The starting design is a 63-residue helical minibinder set against a tail assembly chaperone from Caudoviricetes, the tailed phages. The target sequence may be just one domain of that protein. Nothing here was measured: every structure and every outcome is a computed prediction.

Target: MTTSYGIEAPDDTADGDLMIAPANAAEIGYEIPAPADTKNGDSLLDDLLGMADEEISNIVFFPVTSRKGGFVLGFDAVIGEPAMKRYRKAAQGARKRVEDAETTVGNAMAMIETNIGIYKVVDGDRKQIMDTDGEPLLLNSEAFLNTYGPRQNAHAAVRKFLGDAETNTIGGAVLKAAGWGEDLEPLDPTDA

Starting binder: VNYEGLDPDDVAIFKFLSASESIEFALSLALDHLKDGDLAQARIAFAVTAEMMEEEWRRRGGR

Computed backbone of the complex, before any changes:
Amino acid sequence: MTTSYGIEAPDDTADGDLMIAPANAAEIGYEIPAPADTKNGDSLLDDLLGMADEEISNIVFFPVTSRKGGFVLGFDAVIGEPAMKRYRKAAQGARKRVEDAETTVGNAMAMIETNIGIYKVVDGDRKQIMDTDGEPLLLNSEAFLNTYGPRQNAHAAVRKFLGDAETNTIGGAVLKAAGWGEDLEPLDPTDA
Amino acid sequence: VNYEGLDPDDVAIFKFLSASESIEFALSLALDHLKDGDLAQARIAFAVTAEMMEEEWRRRGGR
Repeated sequence: MTTSYGIEAPDDTADGDLMIAPANAAEIGYEIPAPADTKNGDSLLDDLLGMADEEISNIVFFPVTSRKGGFVLGFDAVIGEPAMKRYRKAAQGARKRVEDAETTVGNAMAMIETNIGIYKVVDGDRKQIMDTDGEPLLLNSEAFLNTYGPRQNAHAAVRKFLGDAETNTIGGAVLKAAGWGEDLEPLDPTDA
Repeated sequence: VNYEGLDPDDVAIFKFLSASESIEFALSLALDHLKDGDLAQARIAFAVTAEMMEEEWRRRGGR
């Protein structure tokens, strides 16, 4: 068993102290609303309204299996309807028939737009690869595109790095992690 | 190339495509707009297509 698909990386969820230090709102990079004085007793409402202070994120990681070397790709799998339309439109391209769409192009675009890093496992540790400027190396970084792609062809660079099959596998997994392609089931409120 | 007036989501797609793919896609947008009766958008997309073709022609040394 060598796959780690579907395991989320929950390292980004430590945020419990933000409501205690409202004086640092500018340091965080956007205004965090001061807690309303609702201490007349409804903490469930406060919990919901406090979510306005958090950005939605969904960090996932997938190993690269088409190449040796222990590479891992990281993504923030938050994909809205406008982005999904764009990926479908890119896959369709100039082709008129739906069955002629190149879904690999759309999957590659989704991966590029959600990519947060490229990593290598070194001695059991996932190490983030940096570019020559000390910034995270991404699938749209100039160094990556110059190495793997023809000029100005970002989907081709990803497909050369992974192959089409793995581009579709990882891209599909990113879309699934973002909630696309799954039906919602109603929760049973208290059934035994 | 001047993309003014084109849907920003379409412009974002061009960044991921090769030059020939982008030219084909822009032309397809123009034809779709023309078919839909949106002559203003069709005109914009045709102009963008022509600019892309001229840029690629020059890049190839007129070949």

In the binder's first helix, Asp9 and Asp10 form salt bridges with the target's Arg86 and Lys89, while Ile13 and Phe16 rest on a largely helical surface that includes Ala90, Met109 and Ile112. Ser18, in the binder's next loop, lies against the target's Asn153. From the second helix, Glu21 hydrogen-bonds to the target's His155, and Phe25, Ser28 and Asp32 follow the target from Lys89 to Lys96.

All mutations are in the binder. Each mutant is made from the running best, initially the starting design, and compared with it.

## Mutant 1: I13V

Ile13, in the first helix, touches the target's Arg86, Lys89, Ala90 and Met109. What does trimming it to valine do?

The mutant ranks worse. Val13 reaches only Ala90, and the binder also loses the Asp9 salt bridge to the target's Arg86 and the Phe25 contact with its Lys89. Valine keeps isoleucine's branching but is a carbon short, probably too small to fill this site.

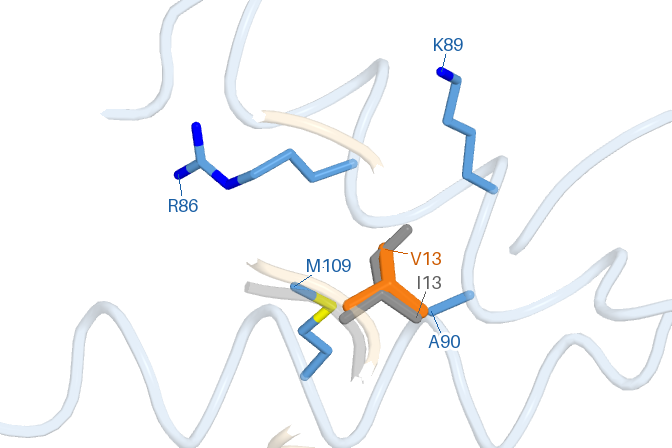
I13V among the target's Arg86, Lys89, Ala90 and Met109, with the old side chain gray, the new one orange and target residues blue. Only one of the repeated predictions is pictured each time, with dashes for its possible hydrogen bonds; the text goes by what most predictions agree on, which may be fewer bonds.

## Mutant 2: A12L

Ala12, also in the first helix, only grazes the target's Arg86 and Met109. How does leucine fare here?

It brings a predicted gain, and A12L joins the running best. Leu12 lies against Arg86. An arginine has a nonpolar stalk beneath its charged tip, and leucine likely covers a part that alanine cannot reach.

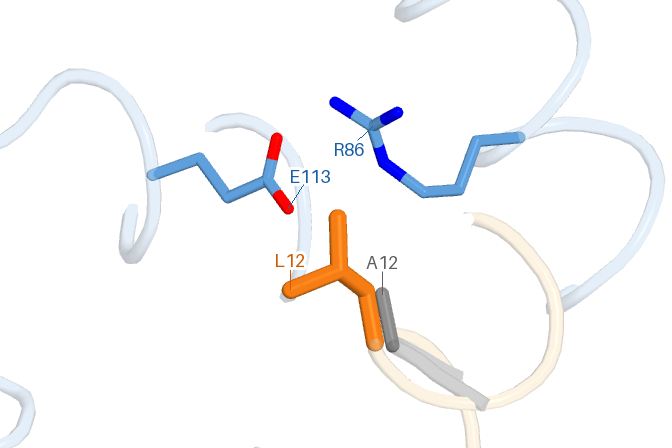
A12L beside the target's Arg86 and Glu113.

## Mutant 3: I13R

What happens when Ile13, nestled among the target's Arg86, Lys89, Ala90 and Met109, becomes arginine?

The design ranks far worse, and the prediction cannot place it reliably on the target. A plausible cause is that a long, positive side chain enters a snug site already flanked by positive charges.

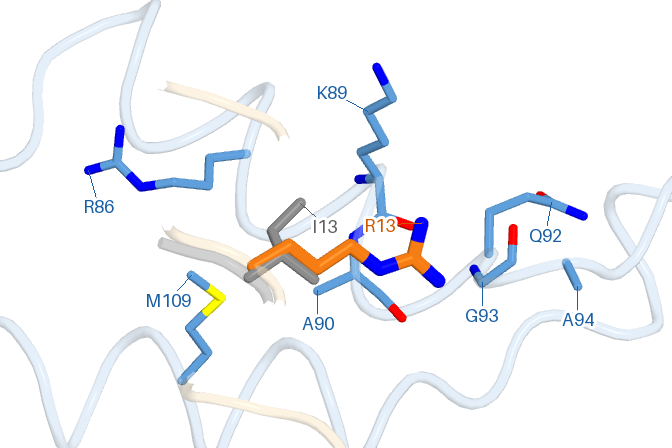
I13R laid onto the earlier design's pose, with target residues including Arg86, Lys89, Ala90 and Met109.

## Mutant 4: S18Y

The binder's loop residue Ser18 touches the target's Asn153, and its backbone hydrogen-bonds to the backbone of Gln152. What is the effect of tyrosine?

A large predicted loss follows, with no dependable binding arrangement. The two backbones come close here, so a bulky ring may be hard to accommodate.

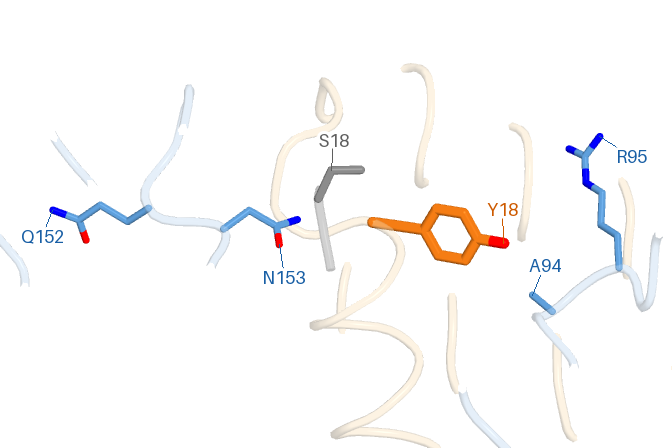
S18Y near the target's Ala94, Arg95, Gln152 and Asn153.

## Mutant 5: F16D

Phe16, in the first helix, rests on the target's Met109, Ile112 and Glu113 and makes backbone hydrogen bonds with Ala154 and His155. How does aspartate compare?

The mutant is predicted to bind far more weakly, and its position becomes uncertain. Aspartate presumably gives up the ring's hydrophobic contact while bringing a negative charge close to Glu113.

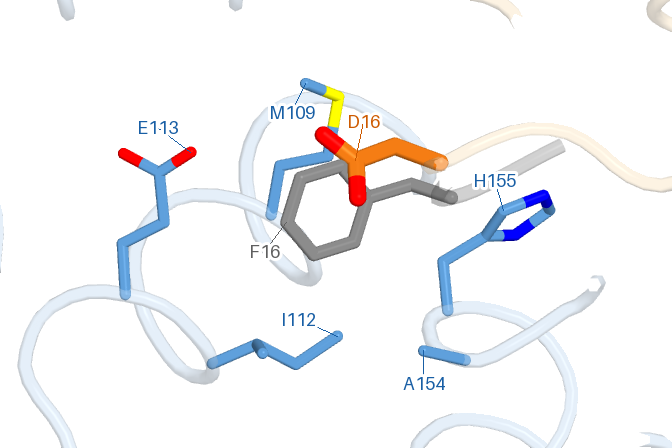
F16D with the target's Met109, Ile112, Glu113, Ala154 and His155.

## Mutant 6: S18L

Ser18 lies along the target's Gln152 and Asn153. What if it becomes leucine?

This ranks far worse, without a trustworthy placement. Leucine and tyrosine differ in shape and polarity but both outsize serine, which suggests that the loop needs a small residue.

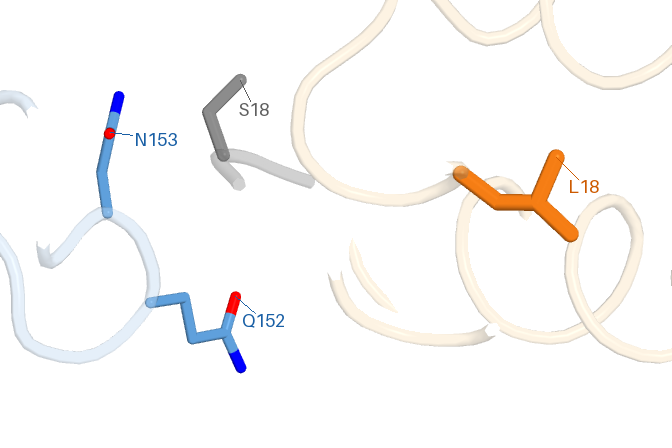
S18L laid onto the earlier design's pose, beside the target's Gln152 and Asn153.

## Mutant 7: I13L

Leucine has the same atoms as isoleucine, branched differently. How does it do in place of Ile13, against the target's Arg86, Lys89, Ala90 and Met109?

The predicted loss is large. Leu13 touches all the same residues, so the contacts do not explain it. Together with the valine and arginine results, it hints that the site depends on isoleucine's exact shape.

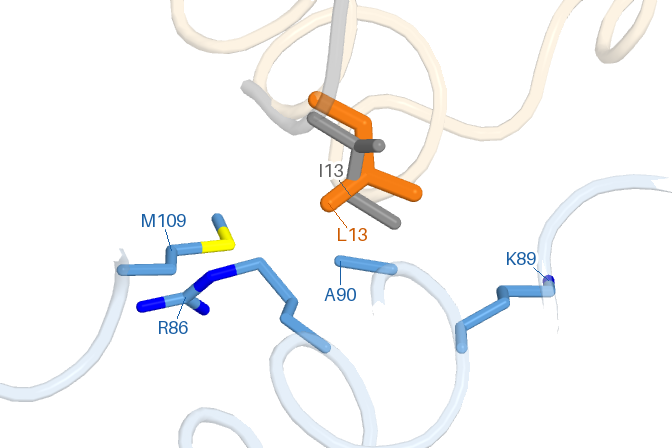
I13L among the target's Arg86, Lys89, Ala90 and Met109.

## Mutant 8: E21N

Glu21, in the second helix, hydrogen-bonds to the target's His155 and sits near the like charge of its Glu102. What comes of a neutral asparagine?

The design ranks far worse and has no well-defined seat on the target. Asparagine is both shorter and uncharged, and losing the hold on His155 probably outweighs any relief from repulsion.

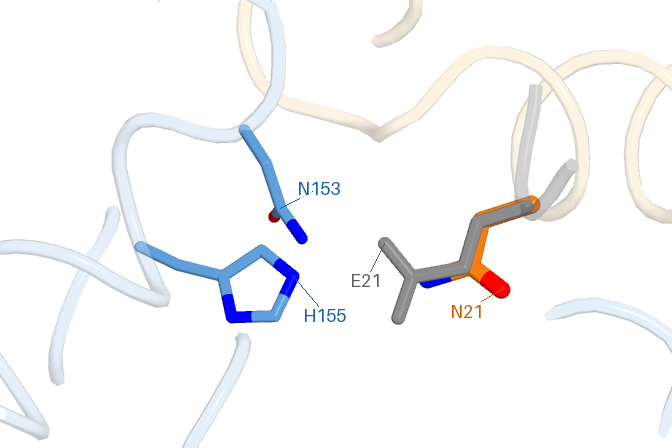
E21N near the target's Asn153 and His155.

## Mutant 9: I13Y+F16T

The binder's Ile13 and Phe16 together cover the target from Arg86 to Glu113, sharing Met109. What happens when the first grows to tyrosine and the second shrinks to threonine?

Binding is predicted to be much weaker, and no reliable complex emerges. Tyrosine may crowd one site while threonine underfills the other, but their effects cannot be separated.

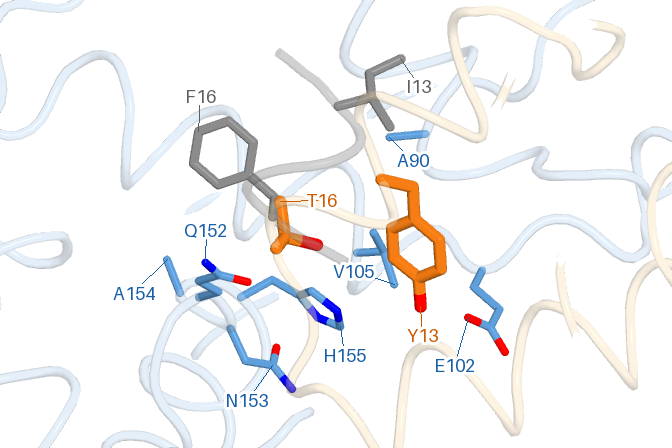
I13Y+F16T with target residues including Ala90, Val105, Asn153 and His155.

## Mutant 10: L17Y

Leu17, in the binder's loop, brushes the target's Val105, Gln152, Asn153 and His155. What does tyrosine do here?

The mutant ranks better, so the running best now carries A12L+L17Y. Tyr17 rests against the target's Ala90 and hydrogen-bonds to its backbone. The long ring and its hydroxyl seem to turn a loosely engaged position into a specific anchor.

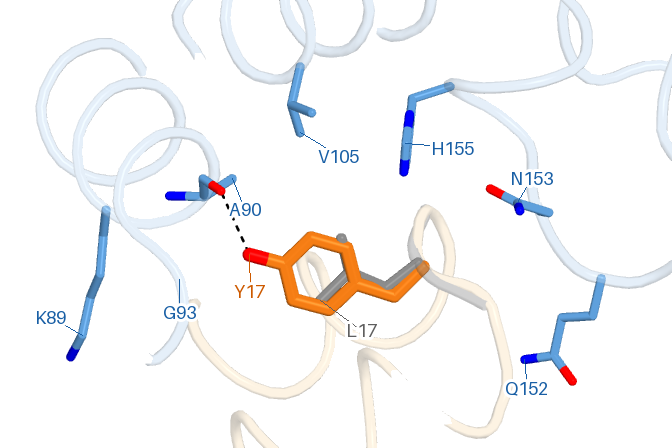
L17Y with target residues including Lys89, Ala90, Gly93 and Val105.

## Mutant 11: S18R+E21D

The binder's Ser18 touches the target's Asn153, and Glu21 bonds to its His155. How do arginine and aspartate do in their places?

The pair gives a large predicted loss and leaves the binder's placement in doubt. Arginine fits the pattern of large residues faring poorly at position 18, though this mutant alone cannot apportion the blame.

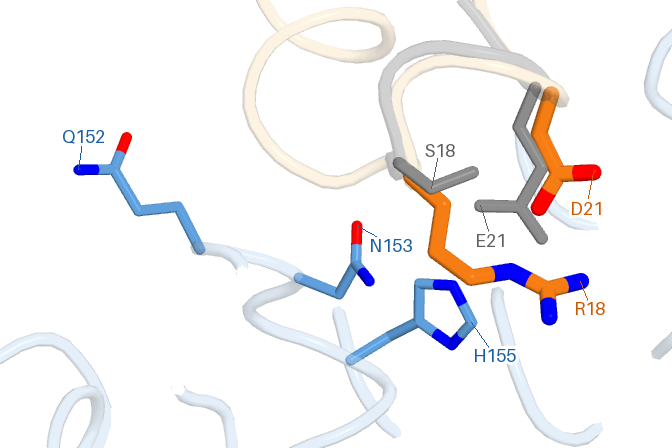
S18R+E21D near the target's Gln152, Asn153 and His155.

## Mutant 12: L12Y+E56A

The binder's Leu12 lies against the target's Arg86, while Glu56, in the third helix, has no lasting contact with the target. What follows from tyrosine and alanine at these positions?

The design ranks far worse. Tyr12 touches the target's Arg86, Met109 and Glu113 and hydrogen-bonds to Glu113, and Ala56 stays unengaged. Meanwhile, the binder's Ile13 loses Arg86 and Met109. The ring may gain its contacts at its neighbor's expense, but E56A could also contribute.

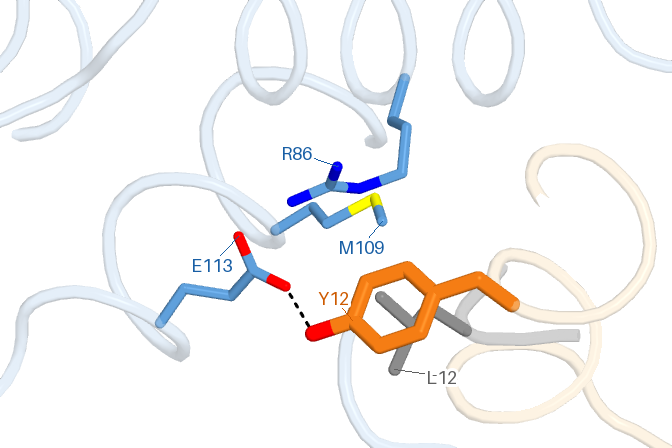
L12Y with the target's Arg86, Met109 and Glu113.

## Mutant 13: E21D

Aspartate has glutamate's charge on a shorter side chain. What does it do on its own in place of Glu21, the partner of the target's His155?

The mutant is predicted to bind more weakly. Asp21 makes no consistent target contact, and the binder's Ser18 loses touch with the target's Asn153. Reach appears to matter, since aspartate and asparagine are both shorter than glutamate. The milder loss here also suggests that S18R added to the damage in the double mutant.

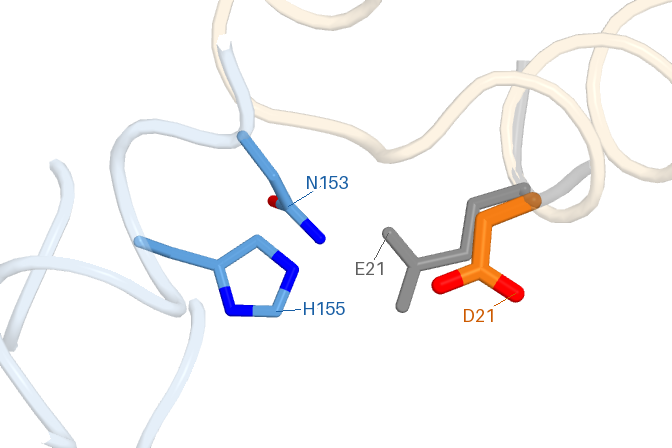
E21D near the target's Asn153 and His155.

## Mutant 14: S28E

Ser28, in the second helix, sits against Ala94 in a target loop. How does glutamate compare?

It ranks far worse. Glu28 hydrogen-bonds to the backbone of Ala94 and touches the target's Arg95, contacts that look favorable and do not account for the result. Perhaps the longer, charged side chain is awkward so close to the loop.

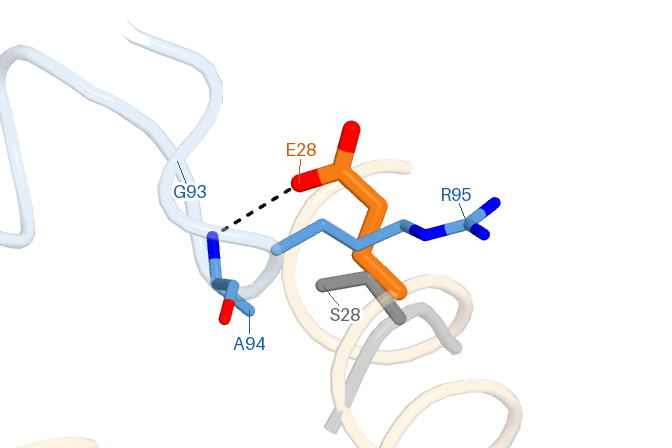
S28E beside the target's Gly93, Ala94 and Arg95.

## Mutant 15: L29D

Leu29, in the second helix, makes only glancing contact with the target's Lys89. What happens with aspartate?

The result is a large predicted loss. Asp29 finds no regular partner, the binder shifts on the target, and its Phe16 loses the backbone hydrogen bond to the target's Ala154. Leucine may support the binder's own structure, a job that suits a charged residue with poor helix propensity badly.

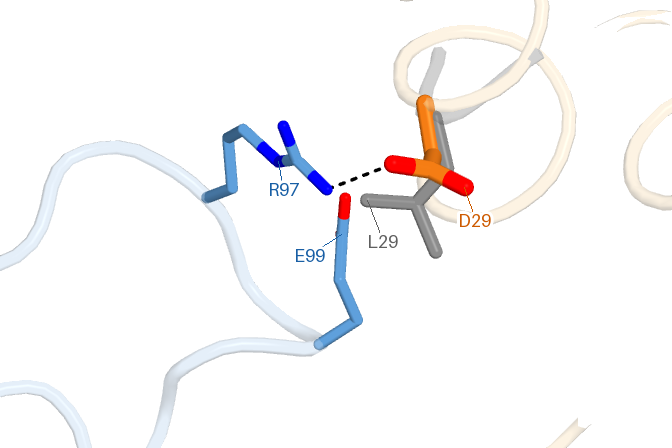
L29D, with the old binder laid onto the new pose, near the target's Arg97 and Glu99.

## Mutant 16: D9E+R59Y

Asp9, in the first helix, lies against the target's Arg86 and forms a salt bridge with it. Arg59, in the third helix, has no persistent target contact. How do glutamate and tyrosine fare in their places?

The mutant is predicted to bind more tightly, and both mutations are kept. Glu9 retains the salt bridge and Tyr59 settles against the target's Arg151, although the binder's Ile13 loses contact with Met109. An aromatic ring is a plausible partner for arginine, but neither mutation is tested alone, so neither can take the credit.

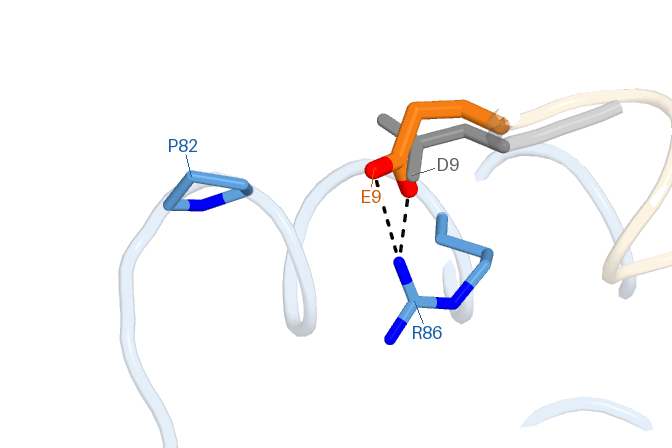
D9E beside the target's Pro82 and Arg86.

## The final design

The overall best carries D9E+A12L+L17Y+R59Y. It ranks far better than the starting design, and its interface is predicted with confidence.

Final binder: VNYEGLDPEDVLIFKFYSASESIEFALSLALDHLKDGDLAQARIAFAVTAEMMEEEWRYRGGR

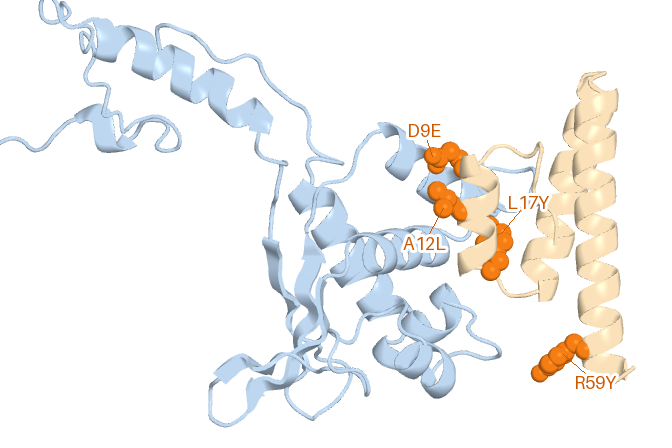
The whole final complex, with the target pale blue, the binder pale orange and the side chains that differ from the start as orange spheres.

## What this target wants

The predictions favor a closely fitted hydrophobic center: isoleucine at binder position 13 against the target's Arg86, Lys89 and Ala90, and phenylalanine at 16 over its Met109 and Ile112. Beside these, they favor leucine at 12 along Arg86 and tyrosine at 17 reaching the backbone of Ala90. The binder's Phe25 adds contact with the target's Lys89 and Gly93.

Around that center, the best model pairs acidic binder residues at 9, 10, 32 and 56 with the target's Arg86, Lys89, Lys96 and Arg151, respectively, and sets a tyrosine at 59 against Arg151, though these pairings are not tested singly. Position 21 appears to need glutamate's full length to reach His155, while a small serine suits 18 and 28, where the binder meets target loops.

The predictions argue against charge at 13, 16 or 29, even conservative swaps at 13, bulk at 18, a shorter side chain at 21 and glutamate at 28. The predicted gains all involve positions that were making little or no contact, while the established central contacts are best left intact.